# Side-chain changes in a minibinder against a halobacterial polyketide cyclase/dehydrase

The binder covered a largely nonpolar surface of a polyketide cyclase/dehydrase from Halobacteria, where a loop runs into a helix beside several strands.

Target sequence: MHMASLPQIERTPNGRRLVVDRVVDAGADAVWTVLTDTEQWPEWGPSVSAVRSGDRYIESGSRGEVQVAGGPWVPFEVDTCGDYRWTWRVAEIPATGHAVTPLGEDRSRVAFEIPLLAGGYAIVCRRALDRIATIAENEDLPTR

Starting binder, 63 residues: MTIIEKWAKKFVELYKKNGGNPIFAFDPEYQKEVWSDILKVVDDEEEREQTLDKIFLLAAKML

Modelled complex:
């Protein structure tokens, strides 16, 4: 049995990453909206307690600050954002990648892409994926 | 003790010290130390990546 939720090393545009994913019963645009809406980050982001962003819906080059785990506010910058994938740096450190793959009209796969040396972060990514799924499956898709 | 056992134990220690928050995994100094140890004993690039995977799988089992 191939369990899609188990971490696997995969090639991404940023090189090889540890990928944690799940299937969501929502279309890709709904999931993408949840991932890119900074107001939703504290609801699903494993280490994000709060956010201050110049852009509500991120784009390449979007900047702001995040409150890490209830502690300090640190700057972030979105490196790439488009085609259902985005990556960022937090305090100048390359952080997670985020991707959506359409599987049909009302189904998609959502994934975190974790730098290999930070692979232990996968431990909290399952819960984050479950929160993303819950939000996406229970919201009407906005027009963005 | 193997480097896999060493770093799985260290990961669990840090995880518990940080209240179950693995954010330290992104710390460049932590990453440098892990990688440096792997480079000393593993020559093959693919095997190095699998060694990282084995460390984190073992750490997860110990939690």
């Amino acid at each position: 049995m191939h369990m899609a939720s188990l971490p696997q090393i995969e090639r991404t545009p940023n090189g090889r990453r540890l990928v944690v994913d799940r299937v969501v019963d929502a279309g890709a645009d709904a999931v993408w909206t949840v991932l890119t809406d900074t107001e939703q980050w504290p609801e699903w982001g494993p280490s994000v307690s709060a956010v201050r962003s110049g852009d509500r819906y991120i784009e390449s080059g979007s900047r702001g600050e995040v409150q890490v785990a209830g502690g300090p506010w640190v700057p972030f910058e979105v490196d790439t954002c488009g085609d259902y994938r985005w990556t960022w740096r937090v305090a100048e450190i390359p952080a997670t990648g985020h991707a959506v793959t359409p599987l049909g009209e009302d189904r998609s796969r959502v994934a975190f892409e974790i730098p290999l040396l930070a692979g232990g972060y996968a431990i909290v990514c399952r819960r984050a994926l479950d929160r993303i799924a819950t939000i996406a499956e229970n919201e009407d898709l906005p027009t963005r | 003790m193997t480097i896999i056992e060493k770093w799985a134990k260290k990961f669990v220690e840090l995880y518990k010290k940080n209240g179950g928050n693995p954010i330290f995994a992104f710390d460049p100094e932590y990453q440098k130390e892990v990688w440096s140890d792997i480079l000393k004993v593993v020559d093959d690039e693919e095997e190095r990546e699998q060694t990282l995977d084995k460390i984190f799988l073992l750490a997860a089992k110990m939690l």

Binder helices 1 and 2 lay against the target helix that carries G119, G120, Y121, I123 and V124. Helices 2, 3 and 4 surrounded the preceding target loop, P115 to A118. Binding was never measured, and all structures and outcomes below came from a structure prediction model. Each variant was made from the best design so far, the incumbent, and compared with it. Residues belong to the binder unless assigned to the target.

## F56->H

With F56->H, the binder was predicted to bind far less avidly. In helix 4, F56 had rested on target G119 and G120. Histidine kept both contacts and added a hydrogen bond to the backbone of target G120. Glycines leave a flat patch of exposed backbone, which apparently suited the larger, nonpolar ring better.

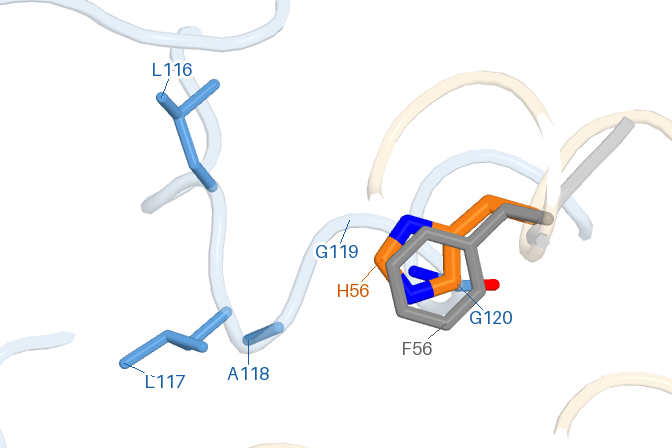
F56->H beside target L116 to G120, with the old side chain gray, the new one orange and target residues blue. Only one of the repeated predictions is pictured each time, with dashes for its possible hydrogen bonds; some don't hold up in repeat predictions, and the text doesn't count them.

## Y15->V/F26->V

The model suggested that Y15->V/F26->V left affinity far lower than before. Y15 in helix 1 had touched target I123, while F26 in helix 2 had sat among target A95, P115, A118 and Y121. The variant could not be placed reliably. Valines probably lacked the reach of the rings, although neither change was isolated.

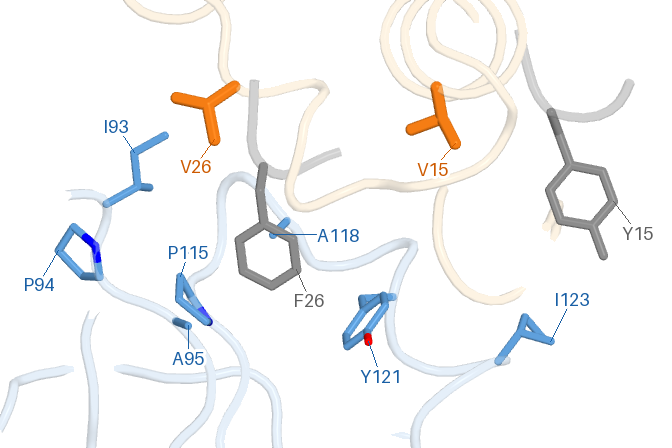
Y15->V/F26->V with target A95, P115, A118, Y121 and I123.

## I23->V/A25->E

The I23->V/A25->E variant's predicted affinity stayed about level with the incumbent's, and it was not kept. In helix 2, position 23 exchanged target V68 for Y121. E25 retained alanine's contact with target A118 and hydrogen-bonded to the target backbone at G120 and Y121. Both E25 and P22 also gained packing against target G120, yet the added contacts brought no net benefit.

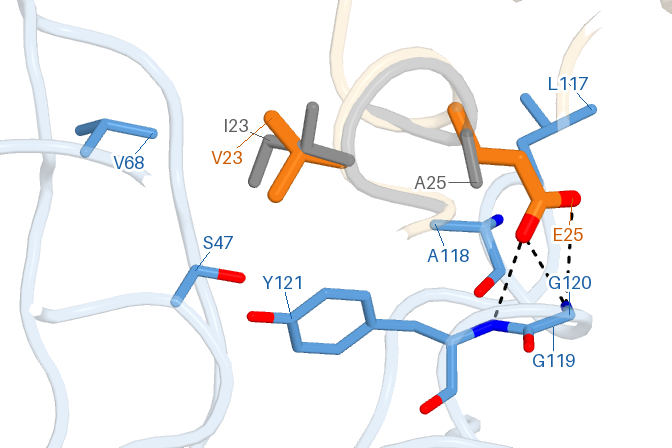
I23->V/A25->E with target V68, A118, G120 and Y121.

## L52->V

With L52->V, the binder was expected to bind less avidly. Leucine and valine at this helix 4 position both met target L116 and L117, so contact partners did not explain the decline. The shorter, beta-branched valine may have fitted less snugly or supported the helix less well.

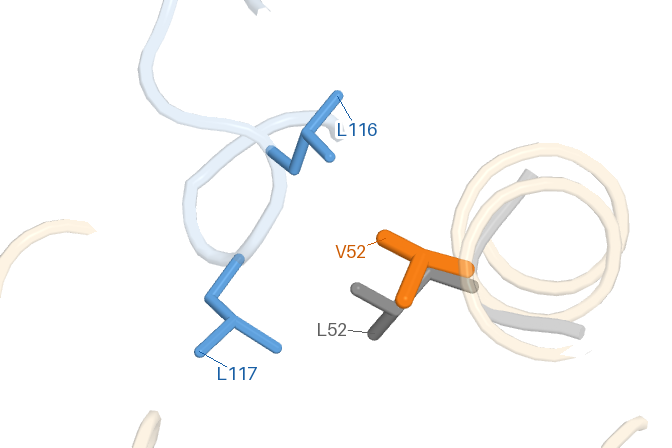
L52->V against target L116 and L117.

## F11->Y/I23->T

According to the model, F11->Y/I23->T left affinity much lower. F11 in helix 1 had covered target G120 and I123, and I23 had touched target V68. No dependable complex emerged for the variant. Each change brought a hydroxyl to a nonpolar contact, and either could have been costly to bury.

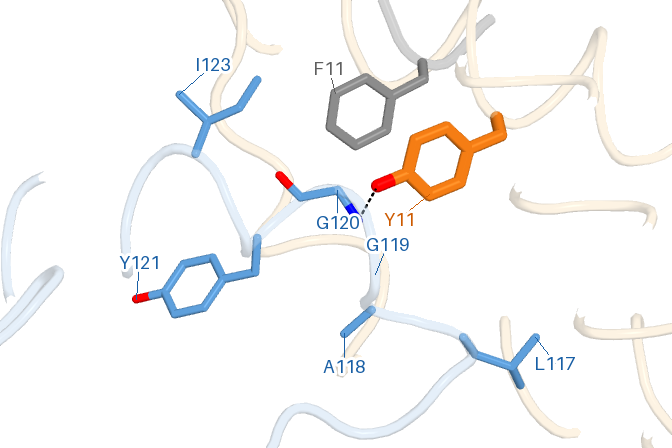
F11->Y near target G120 and I123.

## E49->Q/F56->I

The E49->Q/F56->I variant's computed affinity sank far below the incumbent's, and its position on the target was uncertain. E49 in helix 4 had touched target L116 and formed a salt bridge with target R16, which neutral glutamine cannot reproduce. Isoleucine removed the ring lying over target G119 and G120. The two effects could not be separated.

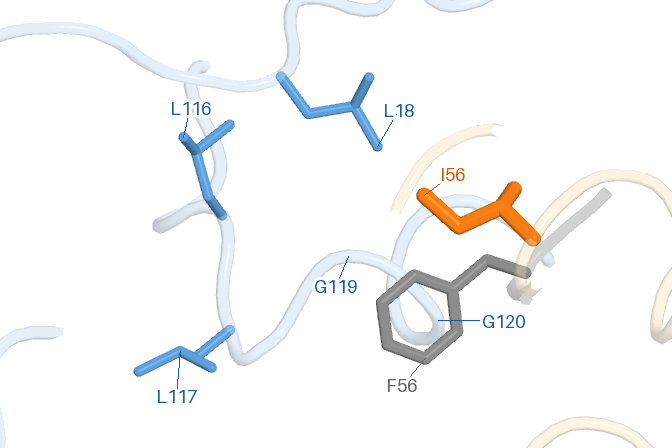
F56->I, laid onto the earlier design's pose, near target G119 and G120.

## A60->E

With A60->E, the binder was predicted to bind more avidly, and this variant became the incumbent. A60, late in helix 4, had made no consistent target contact. The longer glutamate lay against target I123 and formed a salt bridge with target R126. It plausibly suited this site by offering both a short hydrocarbon stem and a charged tip.

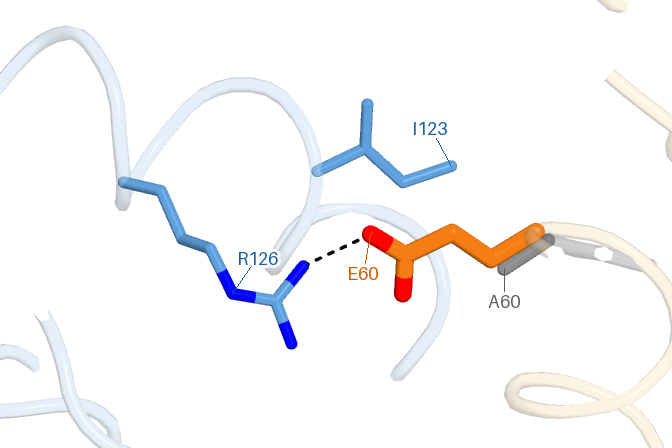
A60->E with target I123 and R126.

## I23->L

The model suggested that I23->L left affinity about where it was, so isoleucine stayed. In the new incumbent I23 leaned on target Y121, whereas leucine met target V68. One nonpolar contact seemed to serve as well as the other.

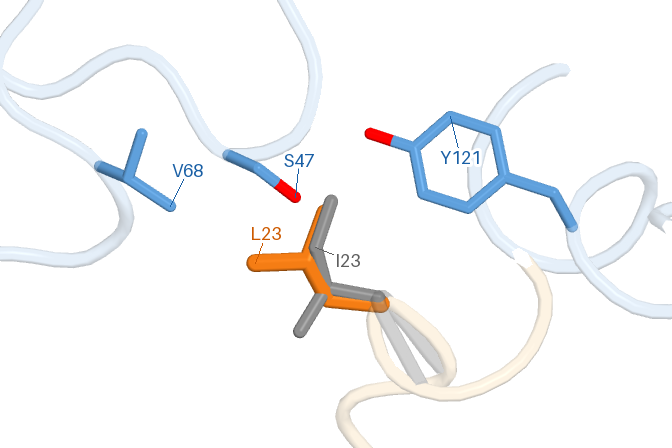
I23->L among target S47, V68 and Y121.

## F26->L

The F26->L variant's predicted affinity fell far below the incumbent's. Phenylalanine had spanned target A95, P115, A118 and Y121, but leucine reached only the last of these. E60 also lost its contact with target I123. Nonpolar character alone appeared insufficient in a pocket that accommodated a broad aromatic ring.

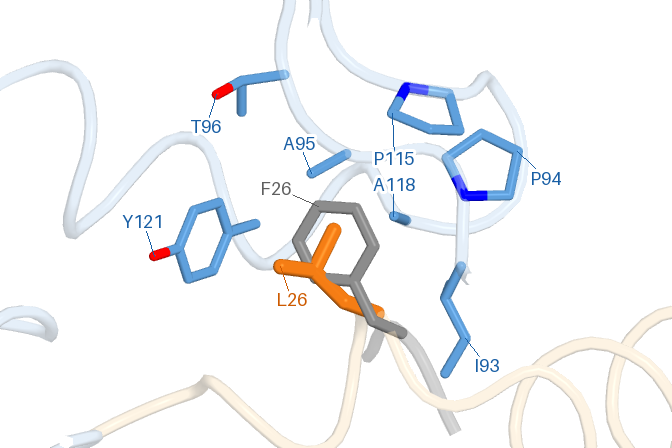
F26->L with target A95, P115, A118 and Y121.

## I23->D/L52->M

With I23->D/L52->M, the binder was expected to bind much less avidly, and no trustworthy pose was obtained. I23 had touched target Y121, and L52 target L116 and L117. A carboxylate at a nonpolar contact was a plausible liability, but the more flexible methionine may also have contributed.

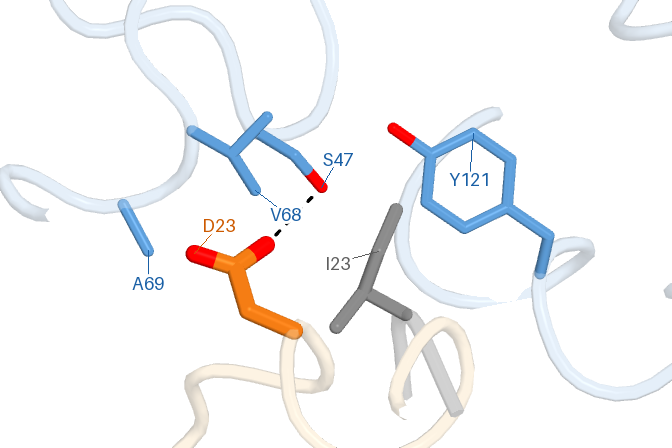
I23->D near target S47, V68, A69 and Y121.

## E60->Y

The model indicated that E60->Y left affinity lower than before. Tyrosine only grazed target I123 and could not replace glutamate's salt bridge with target R126. Taken with the alanine result, this suggested that position 60 benefited more from complementary charge than from bulk.

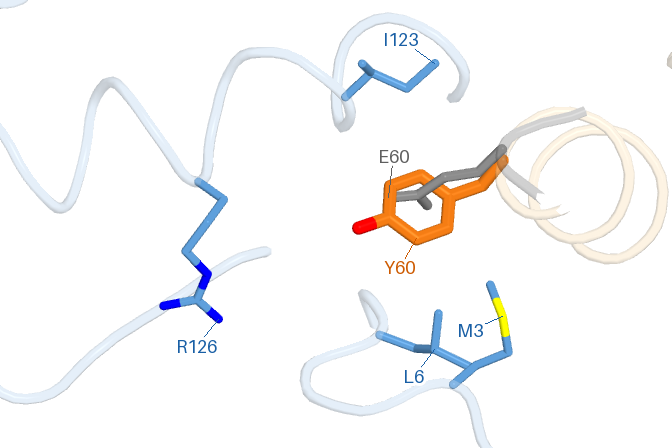
E60->Y with target M3, L6, I123 and R126.

## I23->K

The I23->K variant's computed affinity dropped far below the incumbent's. I23 had rested against target Y121, and with lysine the model could not settle on a binding arrangement. Because this change stood alone, it implied that a long, charged side chain was poorly tolerated at this nonpolar spot.

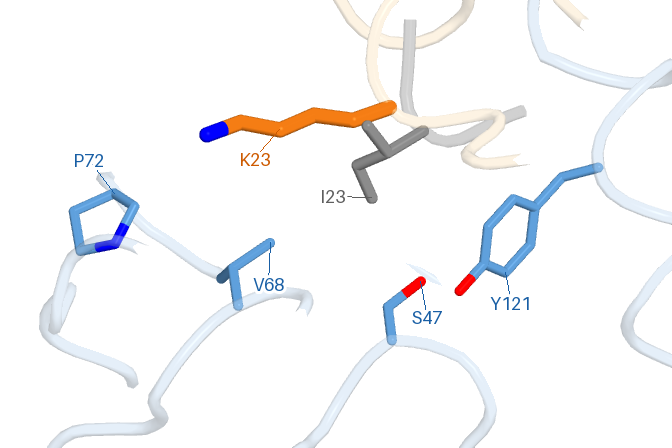
I23->K, laid onto the earlier design's pose, near target S47, V68, P72 and Y121.

## P22->W/F56->L

With P22->W/F56->L, the binder was predicted to bind far less avidly and had no well-defined placement. P22 in helix 2 had fitted against target Y121 and V124, where tryptophan may have been too large. Leucine also removed the flat ring from target G119 and G120. Either change could have accounted for the loss.

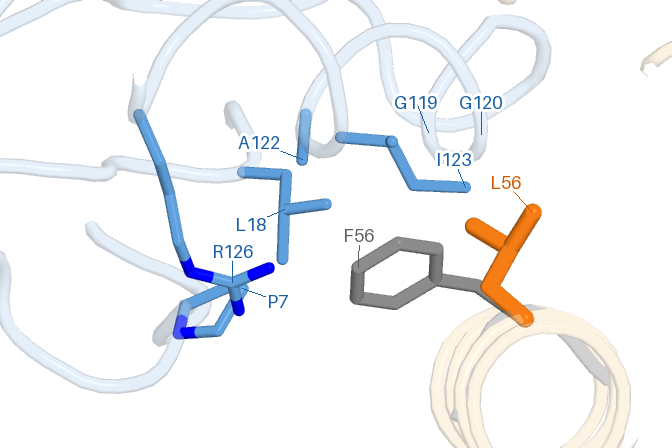
F56->L, laid onto the earlier design's pose, near target G119, G120 and I123.

## Q31->M/D43->E

The model suggested that Q31->M/D43->E left affinity much lower, with no reliable complex to inspect. Q31 in helix 3 had touched target L117, while D43 lay in a loop without a steady target partner. These contacts did not explain so large an effect from two modest changes.

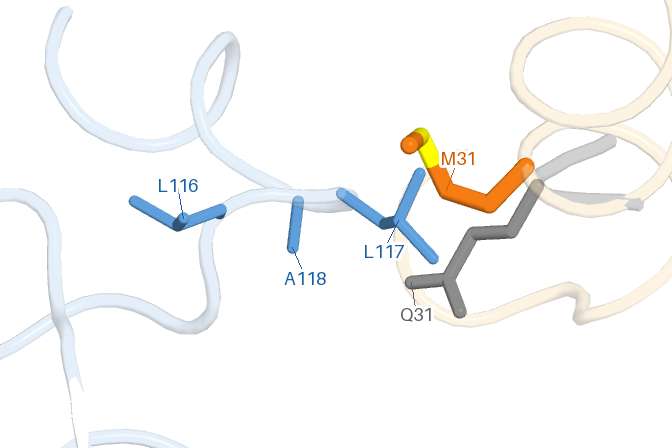
Q31->M, laid onto the earlier design's pose, beside target L116, L117 and A118.

## I23->V/V34->I

The I23->V/V34->I variant's predicted affinity rose above the incumbent's, and both changes were carried forward with E60. Position 23 moved from target Y121 to V68, and F56 gained a contact with target L117. Position 34 in helix 3 had no steady target contact before or after. Isoleucine there may have adjusted the binder's internal packing, but neither change was tested alone.

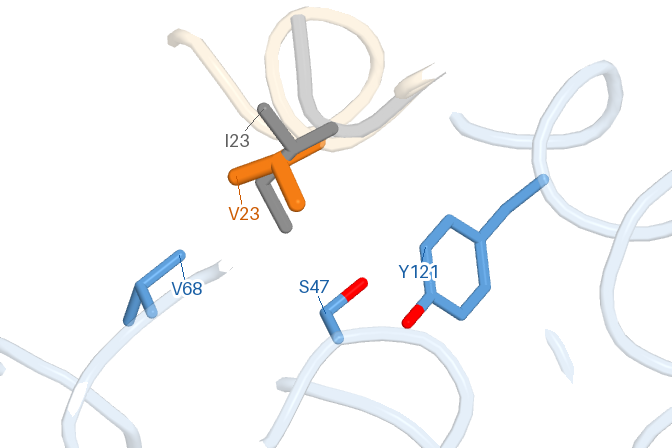
I23->V with target S47, V68 and Y121.

## F26->I

With F26->I, the binder was expected to bind far less avidly. The ring that had joined target A95, P115, A118 and Y121 was gone, and the variant could not be positioned with confidence. As with leucine, a smaller aliphatic side chain seemed unable to fill this pocket.

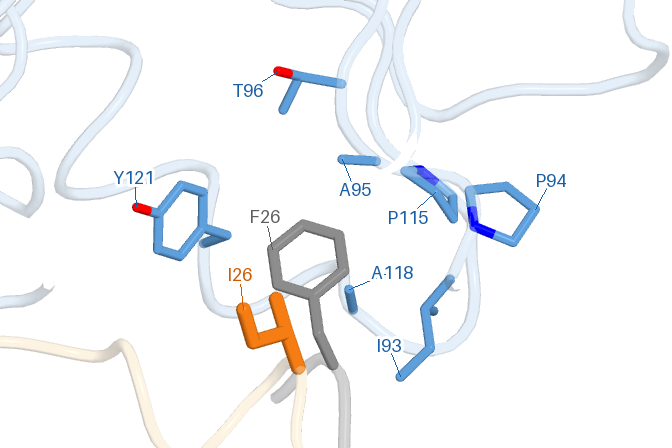
F26->I with target A95, P115, A118 and Y121.

## D53->L

The model indicated that D53->L left affinity higher than before, making this variant the incumbent. In helix 4, aspartate had only brushed target P7, I9 and L18, whereas leucine nestled against all three. Replacing a charge with hydrocarbon probably suited this nonpolar patch.

Elsewhere, L57 gained contacts with target L6 and P7, and Y15 formed a hydrogen bond with target R127. P28 parted from target I93, and F56 from target L117, suggesting a small shift in how the binder sat.

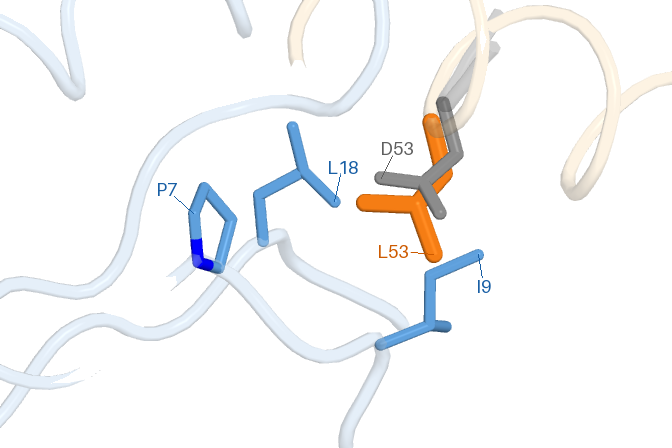
D53->L with target P7, I9 and L18.

## V23->L

The V23->L variant's computed affinity remained about level with the incumbent's, and valine was retained. Leucine kept the contact with target V68 and added target S47 and Y121, while L57 lost target L6. Wider contact at position 23 thus gave no evident advantage.

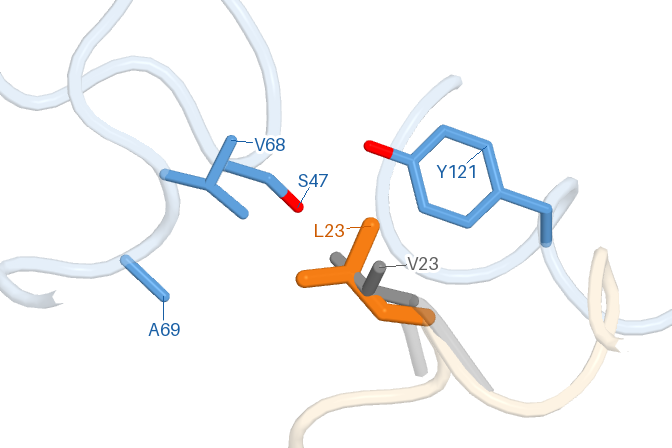
V23->L among target S47, V68, A69 and Y121.

## E49->D

With E49->D, the binder was predicted to bind much as before, and the change was not adopted. Aspartate preserved the packing against target R16 and L116, including the salt bridge. F26 and P28 gained contacts with target I93, while E60 lost its packing against target R126. The shorter acid apparently sufficed at position 49.

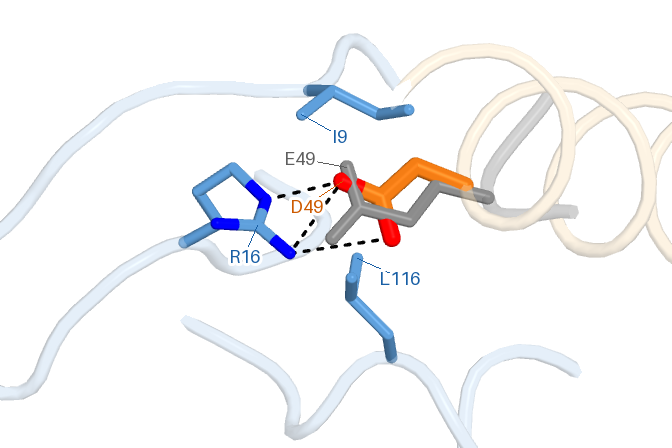
E49->D with target I9, R16 and L116.

## The final design and the target's preferences

The best design overall carried I23->V/V34->I/D53->L/A60->E. Its predicted binding ranked far above that of the start, and its interface was modelled with confidence.

Final sequence: MTIIEKWAKKFVELYKKNGGNPVFAFDPEYQKEIWSDILKVVDDEEEREQTLLKIFLLAEKML

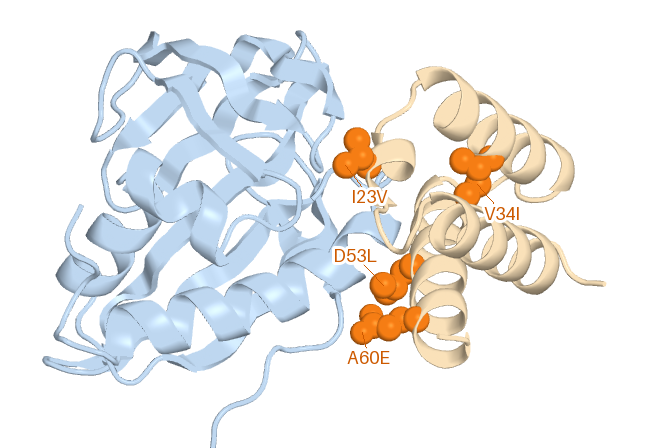
The whole final complex, with the target pale blue, the binder pale orange and side chains that differ from the start as orange spheres.

The predictions favored an aromatic center, with F26 in the pocket formed by target A95, P115, A118 and Y121, and F56 over target G119 and G120. Around it they favored leucine at 52 against target L116 and L117, leucine at 53 against target P7, I9 and L18, and valine, isoleucine or leucine at 23. Acids suited two target arginines: glutamate at 60 for target R126, and either glutamate or aspartate at 49 for target R16.

F11, Y15, P22 and Q31 also lined the interface and appeared worth keeping, although they were changed only in pairs. A25, W35 and L57 supplied further nonpolar contacts.

The predictions argued against aliphatic replacements for F26, histidine at 56, valine at 52, charge at 23 or 53, and tyrosine in place of E60. Neither variant that added hydrogen bonds to the target backbone improved modelled binding. The better guide was to match shape and nonpolar character across the patch, and to place acidic side chains where they could pair with the target's arginines.